Researcher: A largely helical protein surface mixes greasy side chains with charges and exposed backbone, and a binder has to cover the first without stranding the others away from water. How does a nanobody manage that on the ribosomal protein L7/L12 C-terminal domain-containing protein from Parvularcula marina?

The target sequence is: MESGATSLWLLFGVFILGYVMGRFARATDEDRALAQPAQDPGLLVSKLTAEARADIDNLLAEKKVIPAIRRLREDTGAGLRDAKLAVDEIRRSRPEL

The starting nanobody, numbered sequentially along its chain, is: QVQLQESGGGLVQTGGSLRLSCKASGRTSSRHVVAWSRQAPGKQREFVASINWSDGSTYYSGSVKGRFTVSRDNAKETVYLQMNDLKPEDSAVYYCAAIVPVRVGGRRRSVDYWGRGTQVTVSS

The two are predicted to dock like this:
Amino acid sequence: MESGATSLWLLFGVFILGYVMGRFARATDEDRALAQPAQDPGLLVSKLTAEARADIDNLLAEKKVIPAIRRLREDTGAGLRDAKLAVDEIRRSRPEL
Amino acid sequence: QVQLQESGGGLVQTGGSLRLSCKASGRTSSRHVVAWSRQAPGKQREFVASINWSDGSTYYSGSVKGRFTVSRDNAKETVYLQMNDLKPEDSAVYYCAAIVPVRVGGRRRSVDYWGRGTQVTVSS
């Protein structure tokens, strides 16, 4: 049974690799969501509900940029980068008010 | 499924005007948004303007604000893009899209239906 100890280490190693790869599979779903193709900021703004747009406008009037980005992401499902660009688009269109 | 047909494109001189139409057929929603985008050769598609079907609210990109007007005709299920004071940089294929809201779990998402496009060419 000269390969018995080697076989146990190989089985343990295969199990650990399988466990680790399973954990990475879940992480890649989140990574895929973060790597979604860039969306046009204007198109994203046009997807907002009236409620979300009003909430975002109010948050920006209070200079709460990060909460505004979060609100836009909640309403549209956009990735962080696209949501930041869309909020920047809204801020640019309303600088004087 | 929603199908969209753009029309009204053509050749026009700088300073001229055109009106594009986007007619929807198939399943529609009272909550959808109609957006206009355009794509010039070798460039990425860019947002132009949109109208929310339910409340008639509009939104314009900075490059067209004041020159373009989006409107709707509920009876004809048609959205218009009135383009005034046209410039050579407005030359592109113009697409309309129906943005239909959906929910996936507790999150809002959308399904976007695009038309085939209509060519607008602005000569100097």
């Amino acid at each position: 049974m000269e390969s018995g100890a080697t076989s146990l280490w190989l089985l343990f190693g295969v199990f650990i690799l399988g466990y680790v790869m399973g954990r990475f599979a879940r992480a890649t779903d989140e990574d895929r969501a973060l790597a979604q193709p860039a969306q046009d900021p204007g198109l994203l703004v046009s997807k907002l509900t009236a409620e979300a747009r009003a909430d975002i406008d109010n948050l920006l009037a209070e200079k709460k940029v990060i909460p505004a980005i979060r609100r836009l992401r909640e309403d549209t499902g956009a990735g962080l980068r696209d949501a930041k660009l869309a909020v920047d688009e809204i801020r640019r269109s309303r600088p004087e008010l | 499924q929603v199908q969209l047909q753009e029309s009204g494109g053509g050749l026009v001189q700088t300073g001229g005007s055109l009106r594009l139409s986007c007619k929807a057929s198939g399943r529609t929603s009272s909550r959808h948004v109609v957006a206009w985008s355009r794509q010039a050769p070798g460039k990425q598609r860019e947002f132009v303007a949109s109208i929310n079907w339910s409340d008639g609210s509009t939104y314009y990109s900075g490059s067209v604000k004041g020159r373009f007007t989006v409107s709707r005709d509920n009876a004809k299920e048609t959205v218009y893009l009135q383009m005034n004071d046209l410039k050579p940089e407005d030359s592109a294929v113009y697409y309309c899209a129906a943005i239909v809201p959906v929910r996936v779990g507790g999150r809002r998402r959308s399904v976007d239906y695009w038309g085939r496009g209509t060519q607008v060419t602005v000569s100097s």

Modeller: Every structure and outcome here is computed, and none is measured. At the start, the binder's framework residues Phe47 and Trp114 rest on target Leu43. Its CDR3 loop supplies salt bridges, from Arg108 to target Asp75 and from Asp112 to target Lys47.

Researcher: The first round is I99L, in CDR3. What happens?

Modeller: It is predicted to bind more tightly and is kept. Leucine lies against target Leu43 and Lys47, as isoleucine does, but binder Ser50 gains a hydrogen bond to target Ser46, which binder Phe47 stops touching. Binder Ser110 trades its hydrogen bond to target Lys47 for packing. Moving the side chain's branch may let its neighbours settle differently.

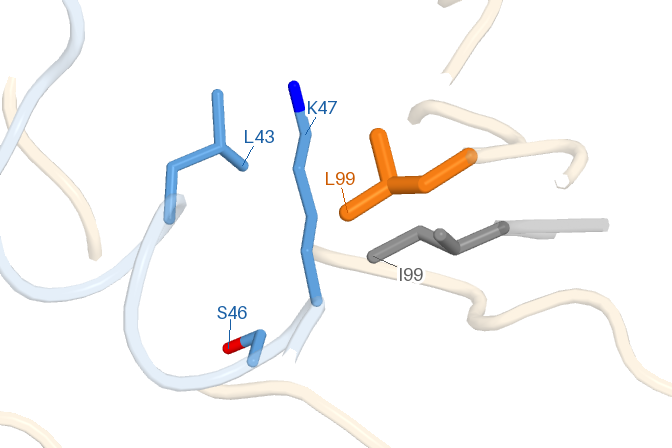
I99L beside target Leu43, Ser46 and Lys47, with the old side chain gray, the new one orange and target residues blue. These views use one predicted model apiece and draw its polar contacts as dashes; a bond that most other predictions lack is treated as absent in the text.

Researcher: What about L99M at the same position?

Modeller: The modelled interaction gets weaker, so Leu99 stays. Methionine touches the same target residues, and binder Ser110 even regains its hydrogen bond, so the contacts don't explain the drop.

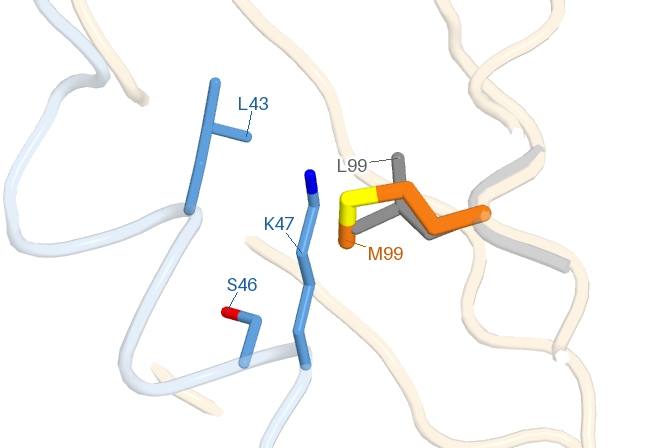
L99M near target Leu43, Ser46 and Lys47, with the old binder overlaid on the new pose.

Researcher: And S50Q in CDR2, together with S110E?

Modeller: That is far less likely to bind, by the model, and is dropped. The serines meet target Ser46 and Lys47 respectively, whereas the variant has no reliable placement. Longer side chains may crowd that helix, but either replacement could be responsible.

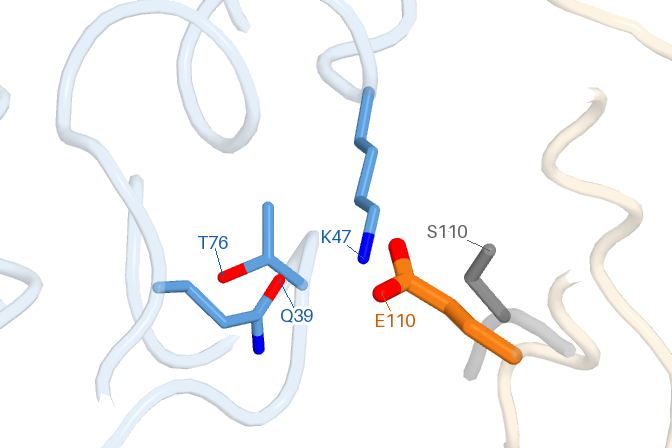
S110E overlaid on the earlier pose, near target Gln39, Lys47 and Thr76.

Researcher: What does R108Y do?

Modeller: It gives a much poorer predicted binder, with no dependable pose. Arg108, which stays, hydrogen-bonds to the target's Lys47 backbone, lies against Thr49 and pairs with Asp75. Neutral tyrosine cannot make that salt bridge.

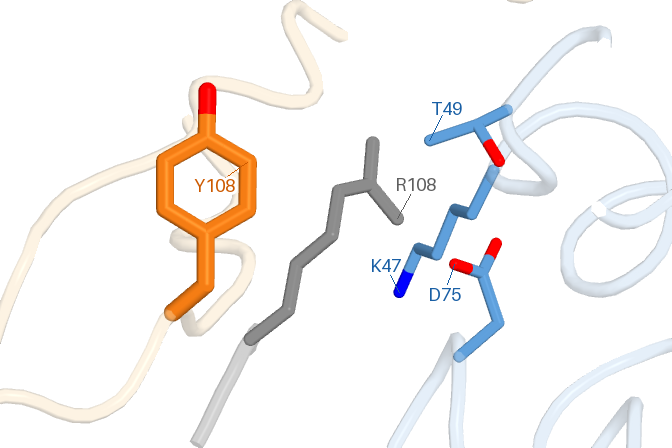
R108Y overlaid on the earlier pose, near target Lys47, Thr49 and Asp75.

Researcher: How do S50R and Y59F fare together in CDR2?

Modeller: They are expected to reduce affinity sharply and are set aside. Ser50 bonds to target Ser46, while Tyr59 covers target Gly42 and Val45 and bonds to Glu89. The pair adds bulk and charge at one site and removes a hydroxyl at the other. No convincing complex emerges, and this round cannot separate the effects.

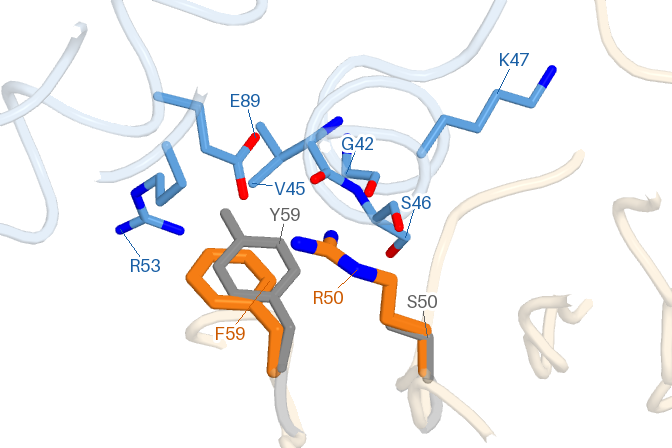
Y59F and S50R overlaid on the earlier pose, near target Gly42, Val45, Ser46 and Glu89.

Researcher: Next is V33A in CDR1, with L99E.

Modeller: Binding becomes far less likely, by the model, and neither is kept. Val33 only grazes target Ser46, but Leu99 sits against target Leu43, where a carboxylate is probably costly to bury. Without a trustworthy pose, that remains an inference.

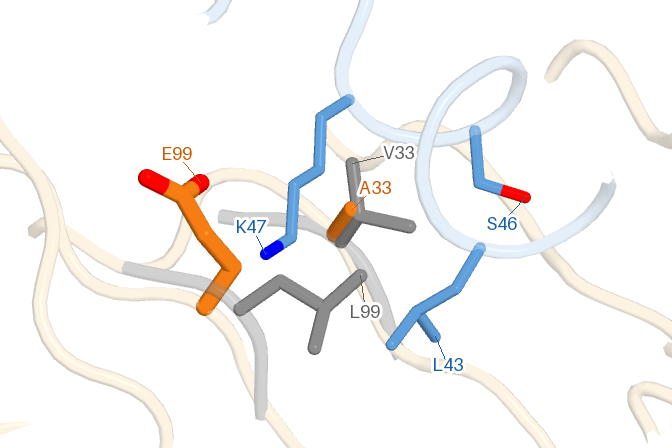
L99E and V33A overlaid on the earlier pose, near target Leu43, Ser46 and Lys47.

Researcher: What of Y59S with S110A?

Modeller: This variant is predicted to bind much more weakly, so it is discarded. Its placement is uncertain. It gives up the ring over target Gly42 and Val45 and a hydroxyl beside target Lys47, and either loss could matter.

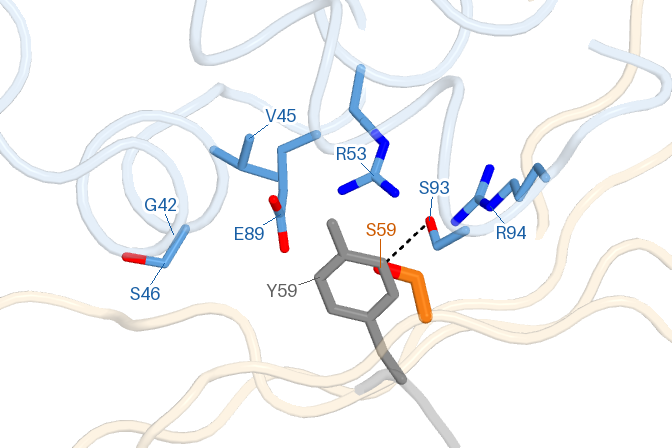
Y59S among target Gly42, Val45, Glu89 and Ser93.

Researcher: And R108G?

Modeller: The modelled interaction gets far weaker, with no settled pose, and arginine stays. Glycine has no side chain to reach target Asp75. Since tyrosine also fares badly, charge and hydrogen bonding seem to matter more than bulk alone.

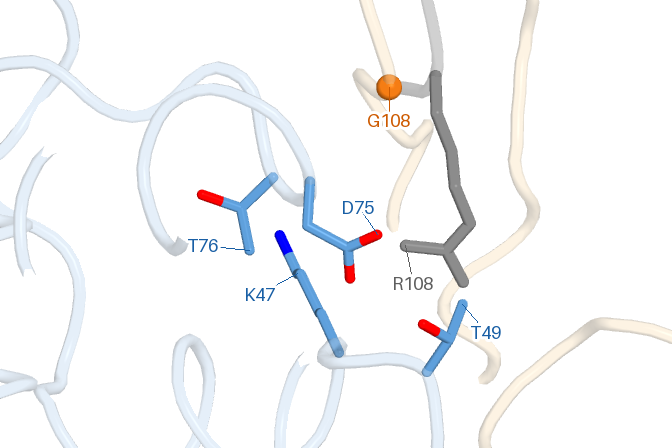
R108G beside target Lys47, Thr49, Asp75 and Thr76.

Researcher: What follows from V33N with Y59F?

Modeller: It is a far better predicted binder and becomes the best design so far. Where valine offers little, Asn33 hydrogen-bonds to the backbone of target Ser46 and Leu48. Phe59 loses the hydrogen bond to target Glu89 but packs against it, Ile90 and Ser93, while still covering Gly42 and Val45.

Binder Asn52 and Lys65 also gain bonds to the backbone of target Leu48 and Ser93 respectively, though binder Arg108 leaves target Thr49. An amide plausibly suits exposed backbone and a plain ring suits the helical faces, but neither replacement earns the credit alone.

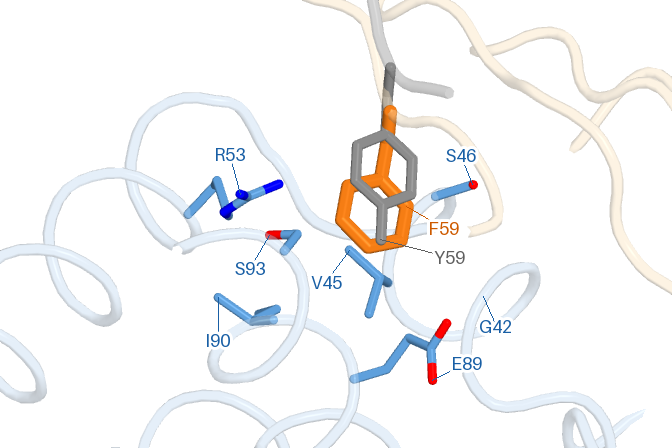
Y59F among target Gly42, Val45, Glu89, Ile90 and Ser93.

Researcher: How about R103Y and S110T in CDR3?

Modeller: They are expected to enhance affinity, and both carry forward. Position 103 has no lasting target contact either way. Thr110 leans on target Lys47 as serine does, and binder Arg108 regains target Thr49. Threonine's extra methyl may steady the loop, though its effect isn't isolated.

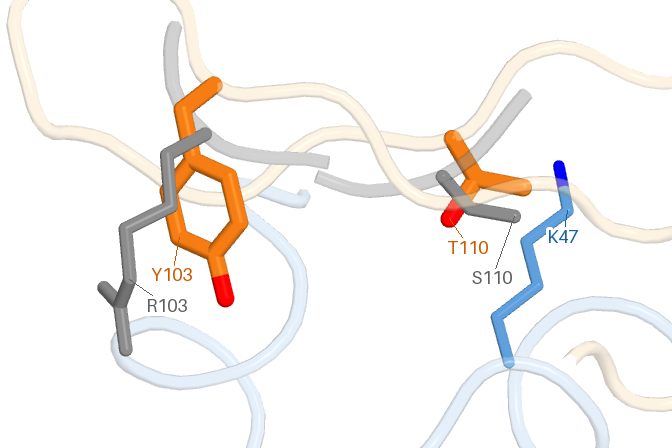
S110T and R103Y, with target Lys47.

Researcher: Then Y103N alone?

Modeller: Predicted affinity is essentially unchanged, so Tyr103 remains. Neither side chain holds a contact with the target, which probably explains the tolerance.

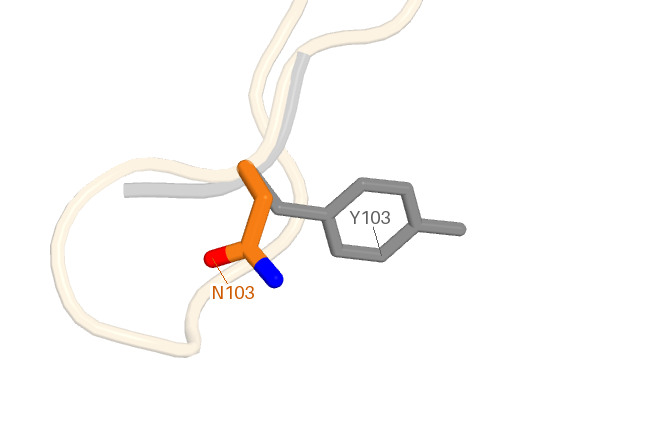
Y103N with the old binder overlaid on the new pose and no target residue near enough to draw.

Researcher: What does T110L bring?

Modeller: It is predicted to bind far more weakly, and threonine stays. Leucine still touches target Lys47, but neighbouring binder Arg109 loses target Gly77. A larger side chain without a hydroxyl may displace the loop.

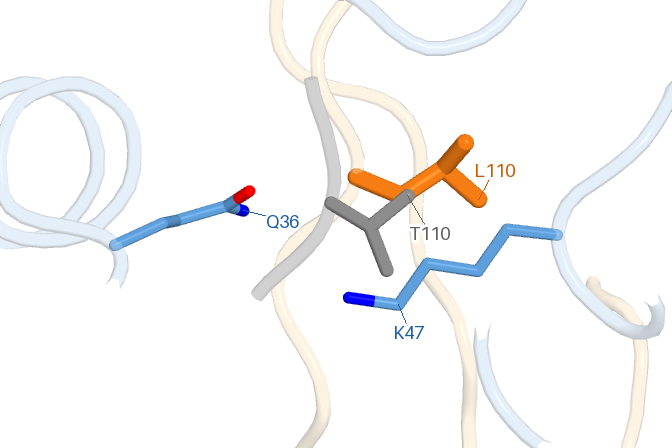
T110L beside target Gln36 and Lys47.

Researcher: And F59Y with L99D?

Modeller: The modelled interaction weakens greatly, so neither is adopted. Tyr59 recovers its bond to target Glu89 but loses Ile90 and Ser93. Asp99 keeps target Lys47 while abandoning Leu43 and Ser46, and binder Ser50 loses its hydrogen bond. Both positions become more polar, apparently at the expense of packing.

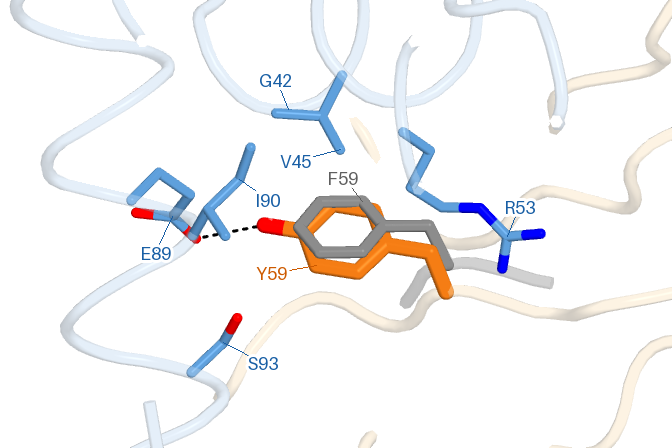
F59Y among target Gly42, Val45, Glu89, Ile90 and Ser93.

Researcher: What happens with S50I and S54G?

Modeller: They make a much poorer predicted binder, with no credible pose, and are left out. Ser54 merely brushes target Ala50, whereas isoleucine cannot reproduce Ser50's bond to target Ser46. Every larger residue tried at binder position 50 fares badly, suggesting limited room, but each comes with another replacement.

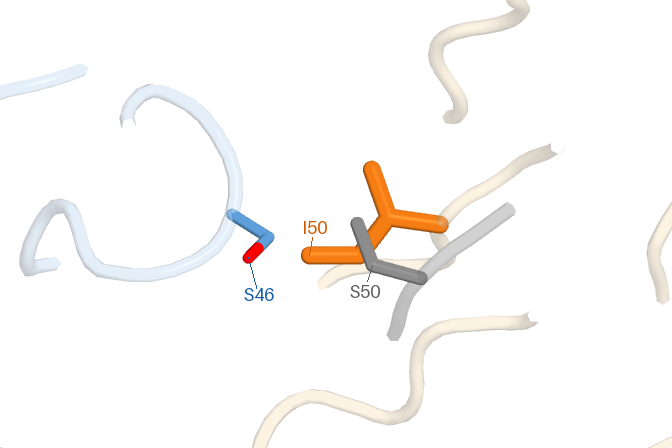
S50I beside target Ser46.

Researcher: How does Y103L with R108D turn out?

Modeller: It is expected to reduce affinity greatly and is not kept. Position 103 still has no stable contact, while Asp108 loses arginine's hold on target Lys47, Thr49 and Asp75. Losing the positive charge is the likely cause, consistent with the tyrosine and glycine variants.

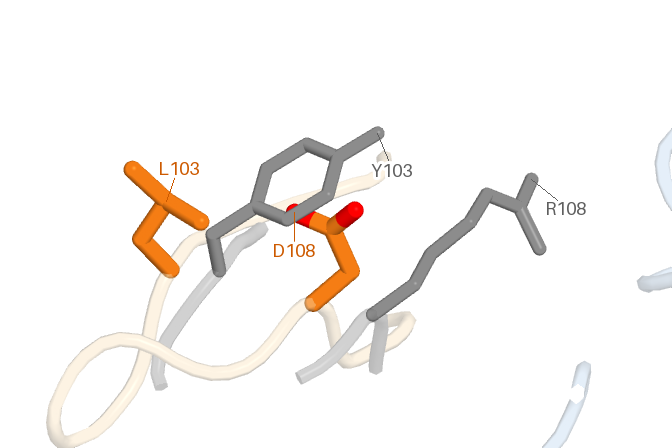
R108D and Y103L with the old binder overlaid on the new pose and no target residue near enough to draw.

Researcher: And N33F with R109Y?

Modeller: That pair is far less likely to bind, by the model, and is dropped. Phe33 touches target Ser46 but cannot form asparagine's hydrogen bonds, and Tyr109 contacts target Ala33 instead of Gly77. Binder Asn52 and Asp55 also lose target Leu48 and Ala50 respectively. Either replacement may contribute.

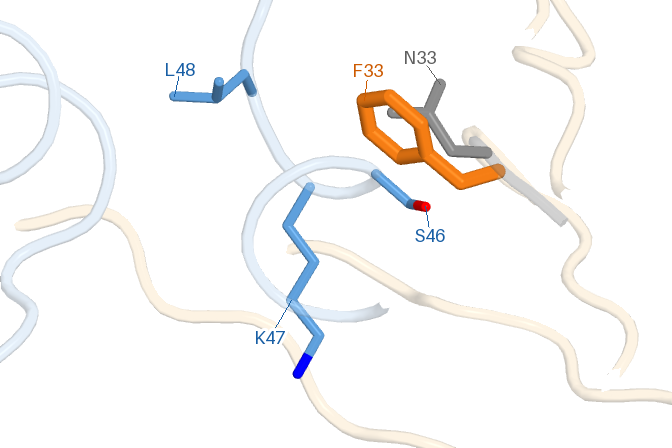
N33F beside target Ser46, Lys47 and Leu48.

Researcher: Which design comes out best overall?

Modeller: The one carrying V33N, Y59F, I99L, R103Y and S110T. It is a far better predicted binder than the start, with a confidently modelled interface.

Its sequence is: QVQLQESGGGLVQTGGSLRLSCKASGRTSSRHNVAWSRQAPGKQREFVASINWSDGSTFYSGSVKGRFTVSRDNAKETVYLQMNDLKPEDSAVYYCAALVPVYVGGRRRTVDYWGRGTQVTVSS

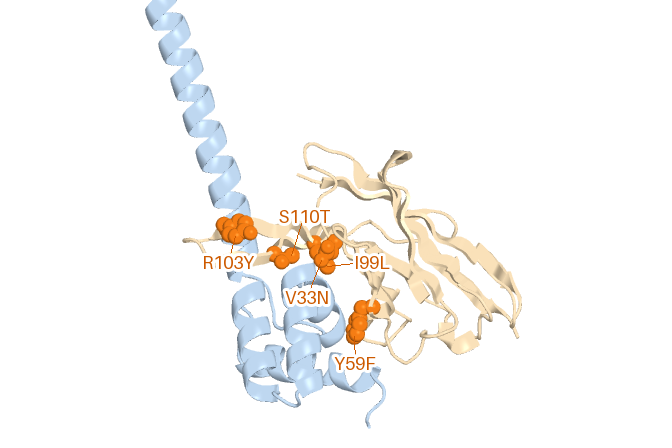
The whole final complex, with the target pale blue, the binder pale orange and side chains that differ from the start as orange spheres.

Researcher: So what does this target want from a binder?

Modeller: The predictions favor nonpolar packing around target Leu43, supplied by binder Phe47, Leu99 and Trp114, with binder Phe59 spanning target Val45 and Ile90. They favor compact polar residues, binder Asn33, Ser50 and Asn52, for hydrogen bonds around target Ser46 and Leu48. Binder Arg108 and Asp112 complement the charges of target Asp75 and Lys47, while binder position 110 suits a small residue such as threonine and 103 appears tolerant.

They argue against replacing the binder's Arg108, or placing methionine at 99 or leucine at 110. Less certainly, because the evidence comes from paired replacements, they also disfavor acids at 99, bulk at 33 or 50, and losing the ring at 59.